The target is a helix-turn-helix domain from Sphingobacterium, possibly one domain of a larger protein. Its site is a set of helices and adjoining loops, where nonpolar side chains lie among polar and charged ones.

Target sequence: MENNLDLQNKQNDYLSPDIENRILELLKDWEQTNGFIQRDIKLAHLAKALGFNRKYISYVINKNLNKSFPNYINDLRLSFIENMIGEFEPNSKLNLTSLAKLAGFSSYFKFAHYIKKTYDMNPTYYFRRKR

Starting design, a helical minibinder of 69 residues: MSEKEKFIKKLKKVLKKYKVKNIFELARKLAKGELTPEEKKEVIKIIQDYQDLSAQGVDLEEVEKEVQQ

Predicted starting complex, target first:
């Protein structure tokens, strides 16, 4: 009996569908600004940009996009690099250290770790298959 | 003039032309396809020069700071 009250209190973090959808719209708009290329971006920066508290933003990213905040950012950064490379001449030499920095990764090692964790590849091999 | 100094001078002119504040904003325009074919050639060249400086061991953080001076 008392456990139901405890569950209800924890469920006070539930967002209405209208608020979830509004946050999703704002996330899509924010992605178009490429705000994710900010090197030291934190959840607090995104929350401020969207006008919602951090818990609401984190909840929507986790629930609706099935990602942690760091992975959400790094997935966007990877897509940004892929889009840039798509504009280059085929077989252009790539300096992945500088391209990762342009996308907001703090170092090549952070970028390589993300690619290895996500795709089980090193970055050089990852981009060779994509070109 | 060093290759770094030549790049910084060139980048400053391009940033002013495109009315953006840094190379990340140029990269953004390229990645989103917001450029005409002529503009793409210019921005790609700048990004390739930036890559070349990185490959030469130039500290890109220092380049970014000097561009904003």
């Amino acid at each position: 009996m008392e456990n139901n009250l405890d569950l209800q209190n924890k469920q006070n973090d539930y967002l209405s569908p209208d608020i979830e959808n509004r946050i999703l719209e704002l996330l899509k708009d924010w992605e178009q600004t490429n705000g994710f290329i900010q090197r030291d971006i934190k959840l607090a920066h995104l929350a401020k940009a969207l006008g919602f508290n951090r818990k609401y933003i984190s909840y929507v990213i986790n629930k609706n996009l099935n990602k942690s905040f760091p992975n959400y950012i790094n997935d966007l950064r990877l897509s940004f690099i892929e889009n840039m490379i798509g504009e280059f001449e085929p077989n252009s030499k790539l300096n992945l250290t500088s391209l990762a920095k342009l996308a907001g990764f703090s170092s090549y090692f952070k970028f390589a770790h993300y690619i290895k964790k996500t795709y089980d590849m090193n970055p050089t091999y990852y981009f060779r298959r994509k070109r | 003039m060093s290759e770094k100094e030549k790049f910084i001078k060139k980048l400053k002119k391009v940033l002013k032309k495109y009315k953006v504040k840094n190379i990340f904003e140029l990269a953004r325009k390229l990645a989103k396809g917001e450029l005409t074919p002529e503009e793409k050639k210019e921005v790609i060249k700048i990004i390739q020069d930036y890559q070349d400086l990185s490959a030469q061991g130039v500290d890109l953080e220092e380049v970014e700071k000097e561009v904003q001076q």

The structures here are computed, and every verdict on binding is a prediction drawn from the score of a modeled interface, with nothing measured. Each candidate is built from and compared with the template, the best design so far, which at first is the starting design.

Problem. The binder's Q51 lies in helix 3. How does the swap Q51->R fare?

Solution. Predicted binding is greatly reduced, and the template stays. Q51 donates a hydrogen bond to the backbone of target N95 and rests against N95 and L99. With arginine, the complex cannot be modeled reliably, so its new contacts are unknown. Glutamine's neutral amide plausibly fits beside this loop in a way that a longer, charged side chain cannot.

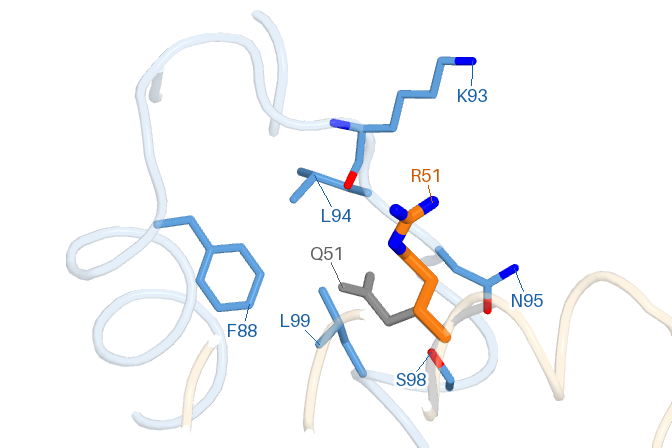
Q51->R near target L94, N95 and L99, with the old side chain in gray, the new one in orange and target residues in blue. These views use one predicted model apiece and draw its polar contacts as dashes; the text follows the consensus of the predictions, so the two can differ.

Problem. What follows from pairing L30->Q in binder helix 2 with E61->N in helix 4?

Solution. The candidate scores far below the template and is dropped. L30 lies against target E87, while E61 forms salt bridges with target R39 and K101. No dependable binding arrangement emerges for the pair. Glutamine makes a nonpolar contact position polar, and asparagine removes the charge that the salt bridges need, so either swap or both could be responsible.

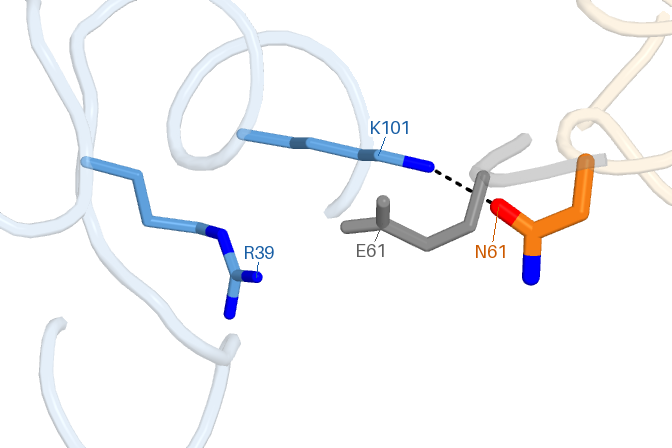
E61->N, shown with target R39 and K101.

Problem. Binder position 27 is in helix 2. What does A27->E do?

Solution. It is expected to reduce affinity sharply, so alanine is retained. The methyl group of A27 meets the ring of target F80, whereas the glutamate version has no trustworthy placement on the target. A likely reason is that glutamate brings both bulk and a hard-to-bury charge into a close, nonpolar contact.

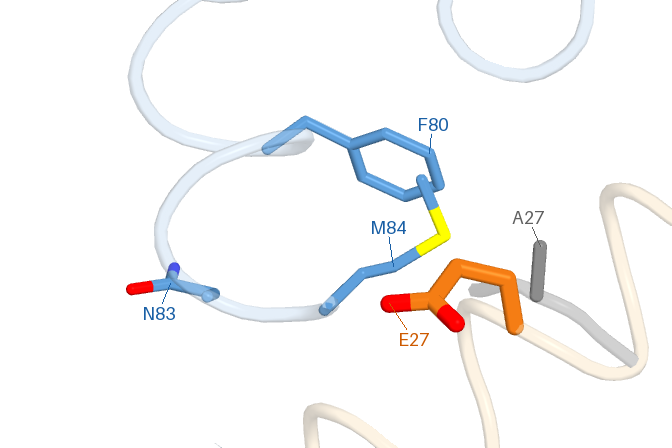
A27->E beside target F80, N83 and M84.

Problem. Y50->F removes a hydroxyl group from binder helix 3. What is the effect?

Solution. Predicted binding is improved, and this candidate becomes the template. Both rings lie against target S98 and L102. Elsewhere, the backbone of binder Q51 gains a hydrogen bond to target N95, and binder L60 shifts from target S98 to L102. The binder also gives up the hydrogen bond from S54 to N95 and the salt bridge from E61 to K101. The ring appears to be what matters here, and shedding a hydroxyl with no evident partner may make it easier to bury.

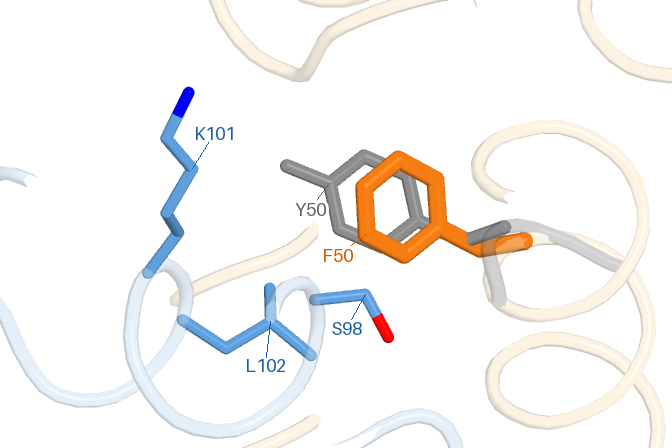
Y50->F with target S98, K101 and L102.

Problem. One turn along binder helix 3, how does S54->M compare?

Solution. It is inferior by the score and is set aside. S54 only grazes target N95 and S98, while methionine makes fuller contact with S98 and K101. However, binder Q51 loses touch with target L99, and binder L60 with L102. The longer side chain seems to gain contact with polar residues at the price of more useful packing against leucines.

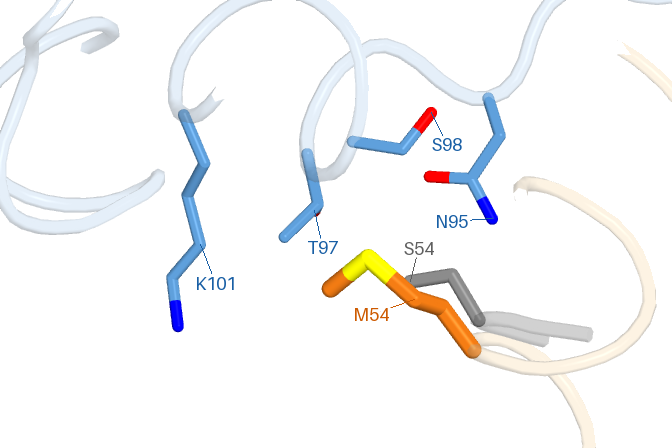
S54->M among target N95, T97, S98 and K101.

Problem. Back in binder helix 2, what happens with A27->R?

Solution. Predicted binding falls steeply, and the template is kept. Where alanine touches target F80, arginine leaves the model without a credible complex. Since glutamate also fares badly, the sign of the charge is probably not the issue. The spot seems to need something small and nonpolar, although these swaps cannot separate size from charge.

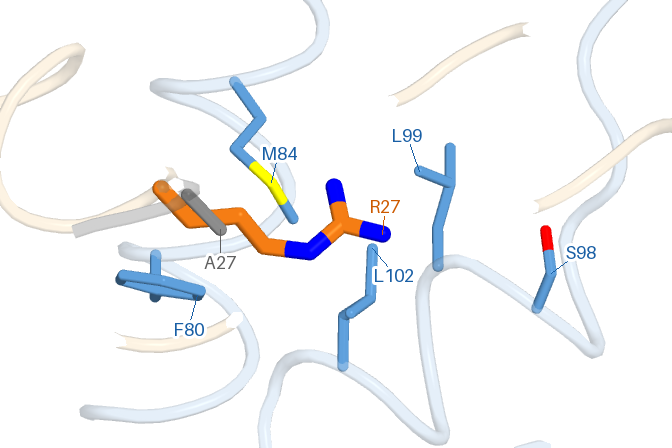
A27->R near target F80, M84, L99 and L102.

Problem. Next door in binder helix 2, what comes of R28->T?

Solution. Predicted binding is essentially unchanged, so the template keeps arginine. R28 leans on target N34, and threonine preserves that contact while adding a hydrogen bond to it. Arginine's length and charge therefore look dispensable. The new bond brings no clear gain, perhaps because water can satisfy the same polar groups.

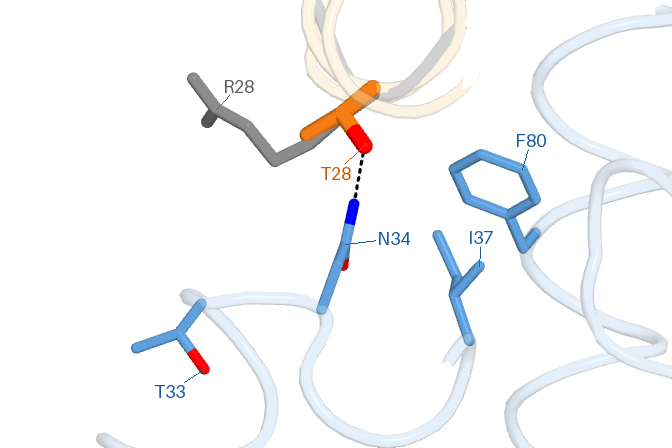
R28->T with target T33, N34, I37 and F80.

Problem. How does K40->Y, in binder helix 3, affect the design?

Solution. The candidate ranks far below the template and is discarded. K40 lies along target E87 and forms a salt bridge with it. With tyrosine, the binder's position becomes uncertain. A rigid, neutral ring cannot supply lysine's flexible reach or positive charge, which suggests that the pairing with E87 is important.

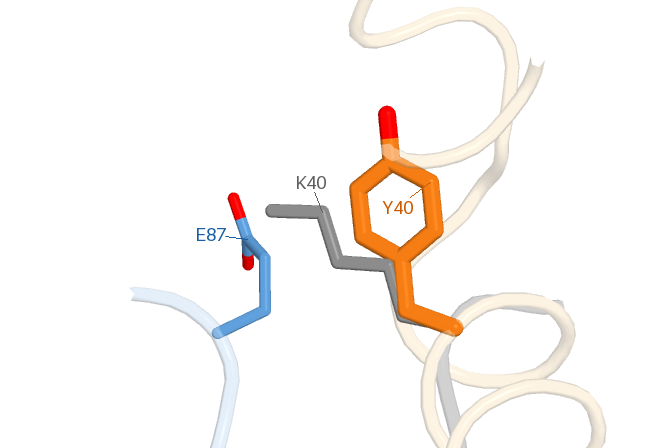
K40->Y opposite target E87.

Problem. A31->L enlarges a nonpolar side chain in binder helix 2. What is the result?

Solution. Predicted binding is much reduced, and the swap is not adopted. Alanine touches target F80, and leucine extends that contact to N83 and M84. Meanwhile, binder K32 loses its hydrogen bond to the backbone of target Q32, and binder K40 no longer lies closely against E87. Leucine may reach too far for the space and push its neighbors out of place. More contact at one position need not make a better interface.

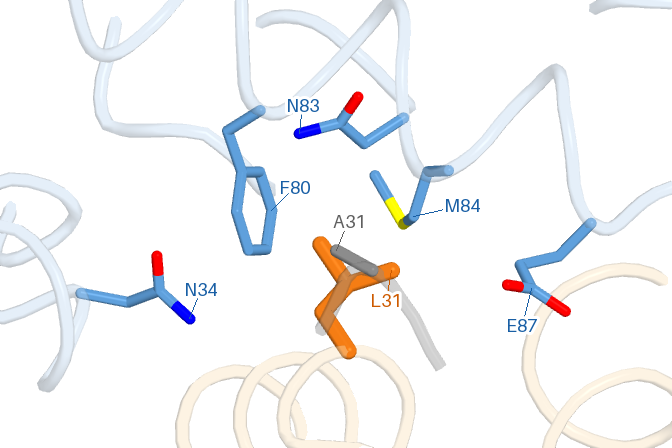
A31->L facing target F80, N83, M84 and E87.

Problem. What does L30->R do in binder helix 2?

Solution. This swap is expected to weaken affinity severely, and leucine stays. In the current template, L30 sits against target M84 and E87. Arginine could in principle pair with E87, yet no reliable complex is predicted. Leucine probably serves by covering methionine and the hydrocarbon part of glutamate's side chain, a role poorly suited to a long, charged residue.

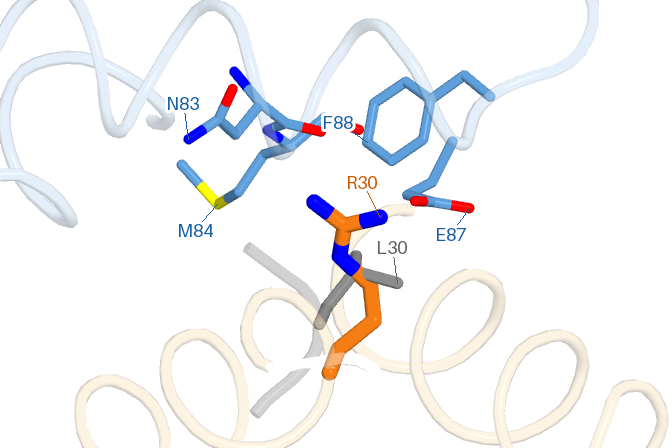
L30->R near target N83, M84, E87 and F88.

Problem. Q48->E turns an amide into an acid in binder helix 3. How does it score?

Solution. It scores about level with the template, which remains in place. Glutamine and glutamate both just brush target F88 and S92. Binder S54 gains a hydrogen bond to target S98, while the binder's K32 bond to the Q32 backbone and its E61 salt bridge to R39 disappear. Position 48 seems too lightly engaged here for its charge to matter much, and the other shifts may offset one another.

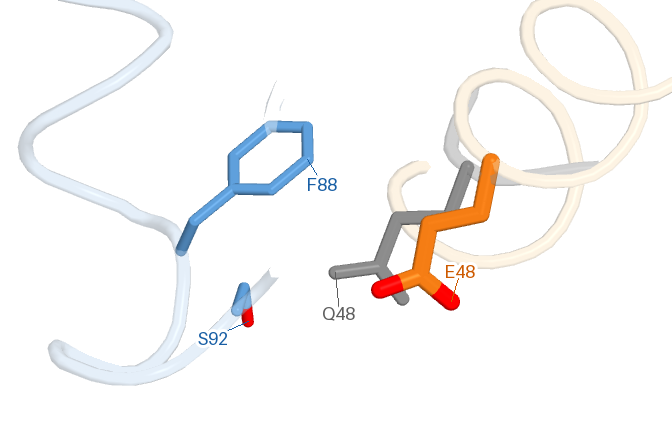
Q48->E alongside target F88 and S92.

Problem. What happens when L30->M in binder helix 2 accompanies Q51->R in helix 3?

Solution. The pair is far inferior by the score, and neither swap is kept. In the template, L30 contacts target M84 and E87. Q51 touches N95 and L99, and bonds to N95 through both its side chain and its backbone. The candidate yields no convincing arrangement. Q51->R alone was very damaging in the starting design and could explain this result, so methionine at position 30 cannot be judged.

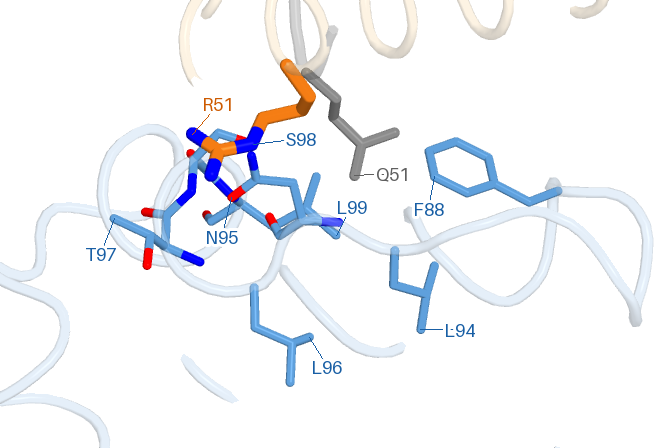
Q51->R with target F88, L94, N95 and L99.

Problem. How does I44->T, in binder helix 3, compare with the template?

Solution. Predicted binding drops a long way, so isoleucine is retained. I44 nestles against target E87 and F88, but the threonine version cannot be placed with confidence. Threonine has the same branching near the backbone, yet is smaller and polar. The likely loss is the hydrophobic surface that covers the F88 ring.

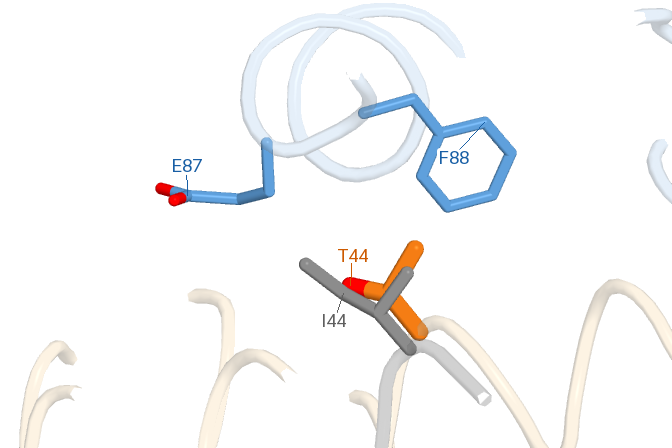
I44->T next to target E87 and F88.

Problem. F24->T and R28->E lie a turn apart in binder helix 2. How do they fare together?

Solution. The candidate scores above the template and replaces it, carrying both swaps forward. F24 touches target I37 and L102, whereas threonine keeps only I37. At position 28, glutamate retains arginine's contact with target N34 and also reaches I37 and F80. Removing the bulky ring may let the helix settle differently, or glutamate may simply fit better. Neither swap is tested alone, so the credit belongs to the pair.

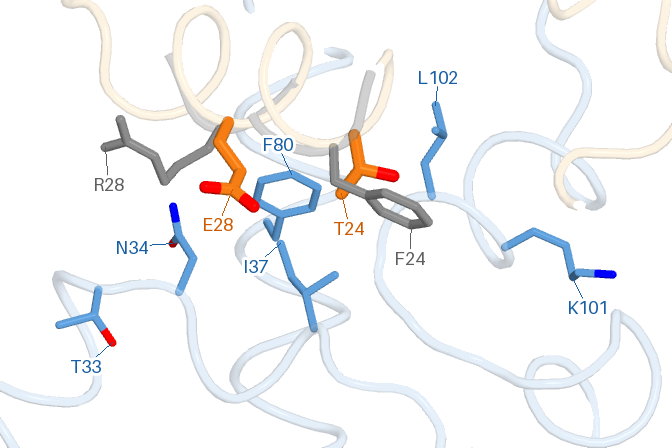
R28->E and F24->T with target N34, I37, F80 and L102.

Problem. What is the outcome of T24->Y in binder helix 2 together with T36->D in a binder loop?

Solution. Predicted binding is reduced, and both threonines stay. Tyrosine keeps the contact with target I37 and restores one with L102. Position 36 has no lasting contact with the target as either residue. The contacts do not explain the decline. A large ring at 24 may be unhelpful, but aspartate could also act indirectly through the loop's shape or charge.

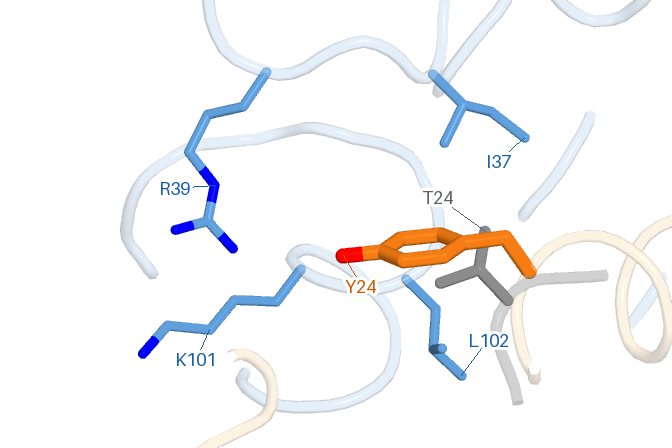
T24->Y among target I37, R39, K101 and L102.

Problem. How does L30->H in binder helix 2 perform alongside A55->Q in helix 3?

Solution. The candidate is far inferior by the score and is not carried forward. Histidine, like leucine, touches target E87. A55 merely skims target N95, while glutamine reaches K93 and hydrogen-bonds to the backbone of L94.

The surrounding interface rearranges. The binder gains a bond from its E28 backbone to N34, and contacts from K32 to T33 and from I47 to M84. It loses the contacts from T24 to I37 and from E28 to F80, along with K32's bond to the Q32 backbone. Helix 2 may be seated less well, but the blame cannot be assigned to one swap.

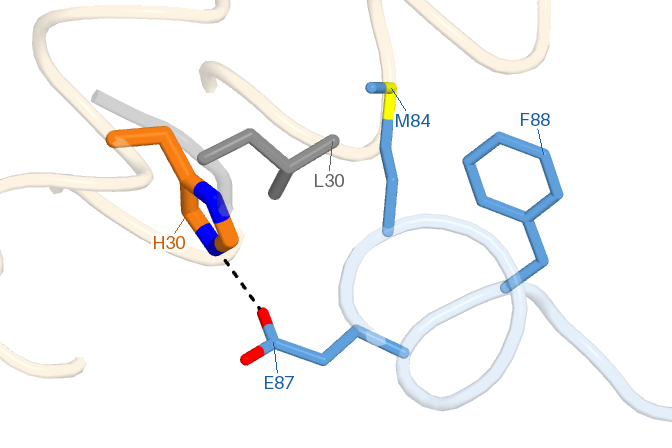
L30->H with target M84, E87 and F88.

Problem. In binder helix 2, what does A31->V do?

Solution. It is expected to enhance affinity, and the candidate becomes the template. Valine extends alanine's contact with target F80 to N83 and M84, and binder Q48 gains a hydrogen bond to target S92. Leucine reached the same residues in an earlier template and fared far worse, but valine does so without the losses at binder K32 and K40. Its shorter, branched shape plausibly fills the space without crowding it.

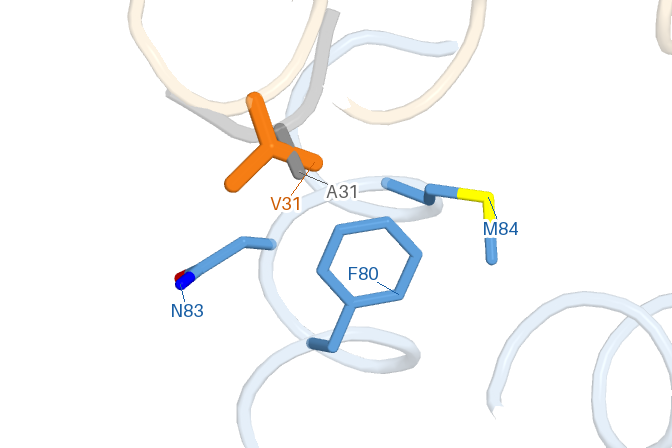
A31->V facing target F80, N83 and M84.

The best design overall carries Y50->F, F24->T, R28->E and A31->V. It scores far above the starting design, and its interface is predicted with confidence.

Final sequence: MSEKEKFIKKLKKVLKKYKVKNITELAEKLVKGELTPEEKKEVIKIIQDFQDLSAQGVDLEEVEKEVQQ

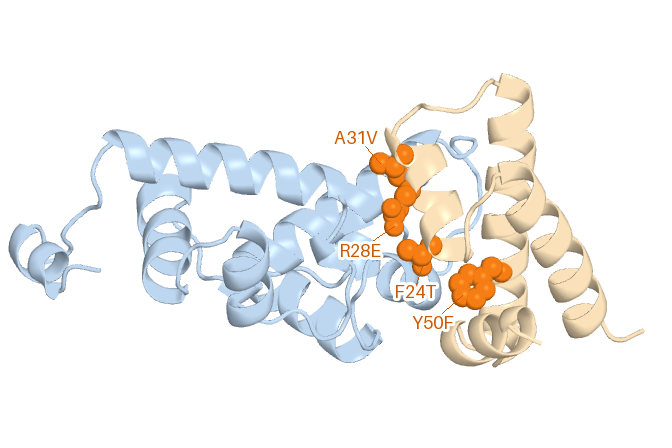
The whole final complex, with the target in pale blue, the binder in pale orange and the side chains that differ from the start as orange spheres.

For this target, the predictions favor closely sized nonpolar side chains at the center of the interface. Around target F80, that means alanine at binder position 27 and valine at 31. Along target E87 and F88, it means leucine at 30 and isoleucine at 44, joined in the final model by binder I47. Near target L102, phenylalanine is preferred to tyrosine at 50, with binder I23 and L60 also in contact.

The favored polar residues are binder Q51 at the target's N95 loop and binder K40 opposite E87. Binder E61 pairs with target R39 and K101, though its contribution is never isolated. Threonine at 24 and glutamate at 28 are favored as a pair near target N34 and I37, and position 48 tolerates either amide or acid.

The predictions argue against large charged residues at binder position 27, arginine at 30 or 51, leucine at 31, tyrosine at 40, threonine at 44 and methionine at 54. Extra bulk is favored only where it appears to fill space while leaving the neighboring contacts intact.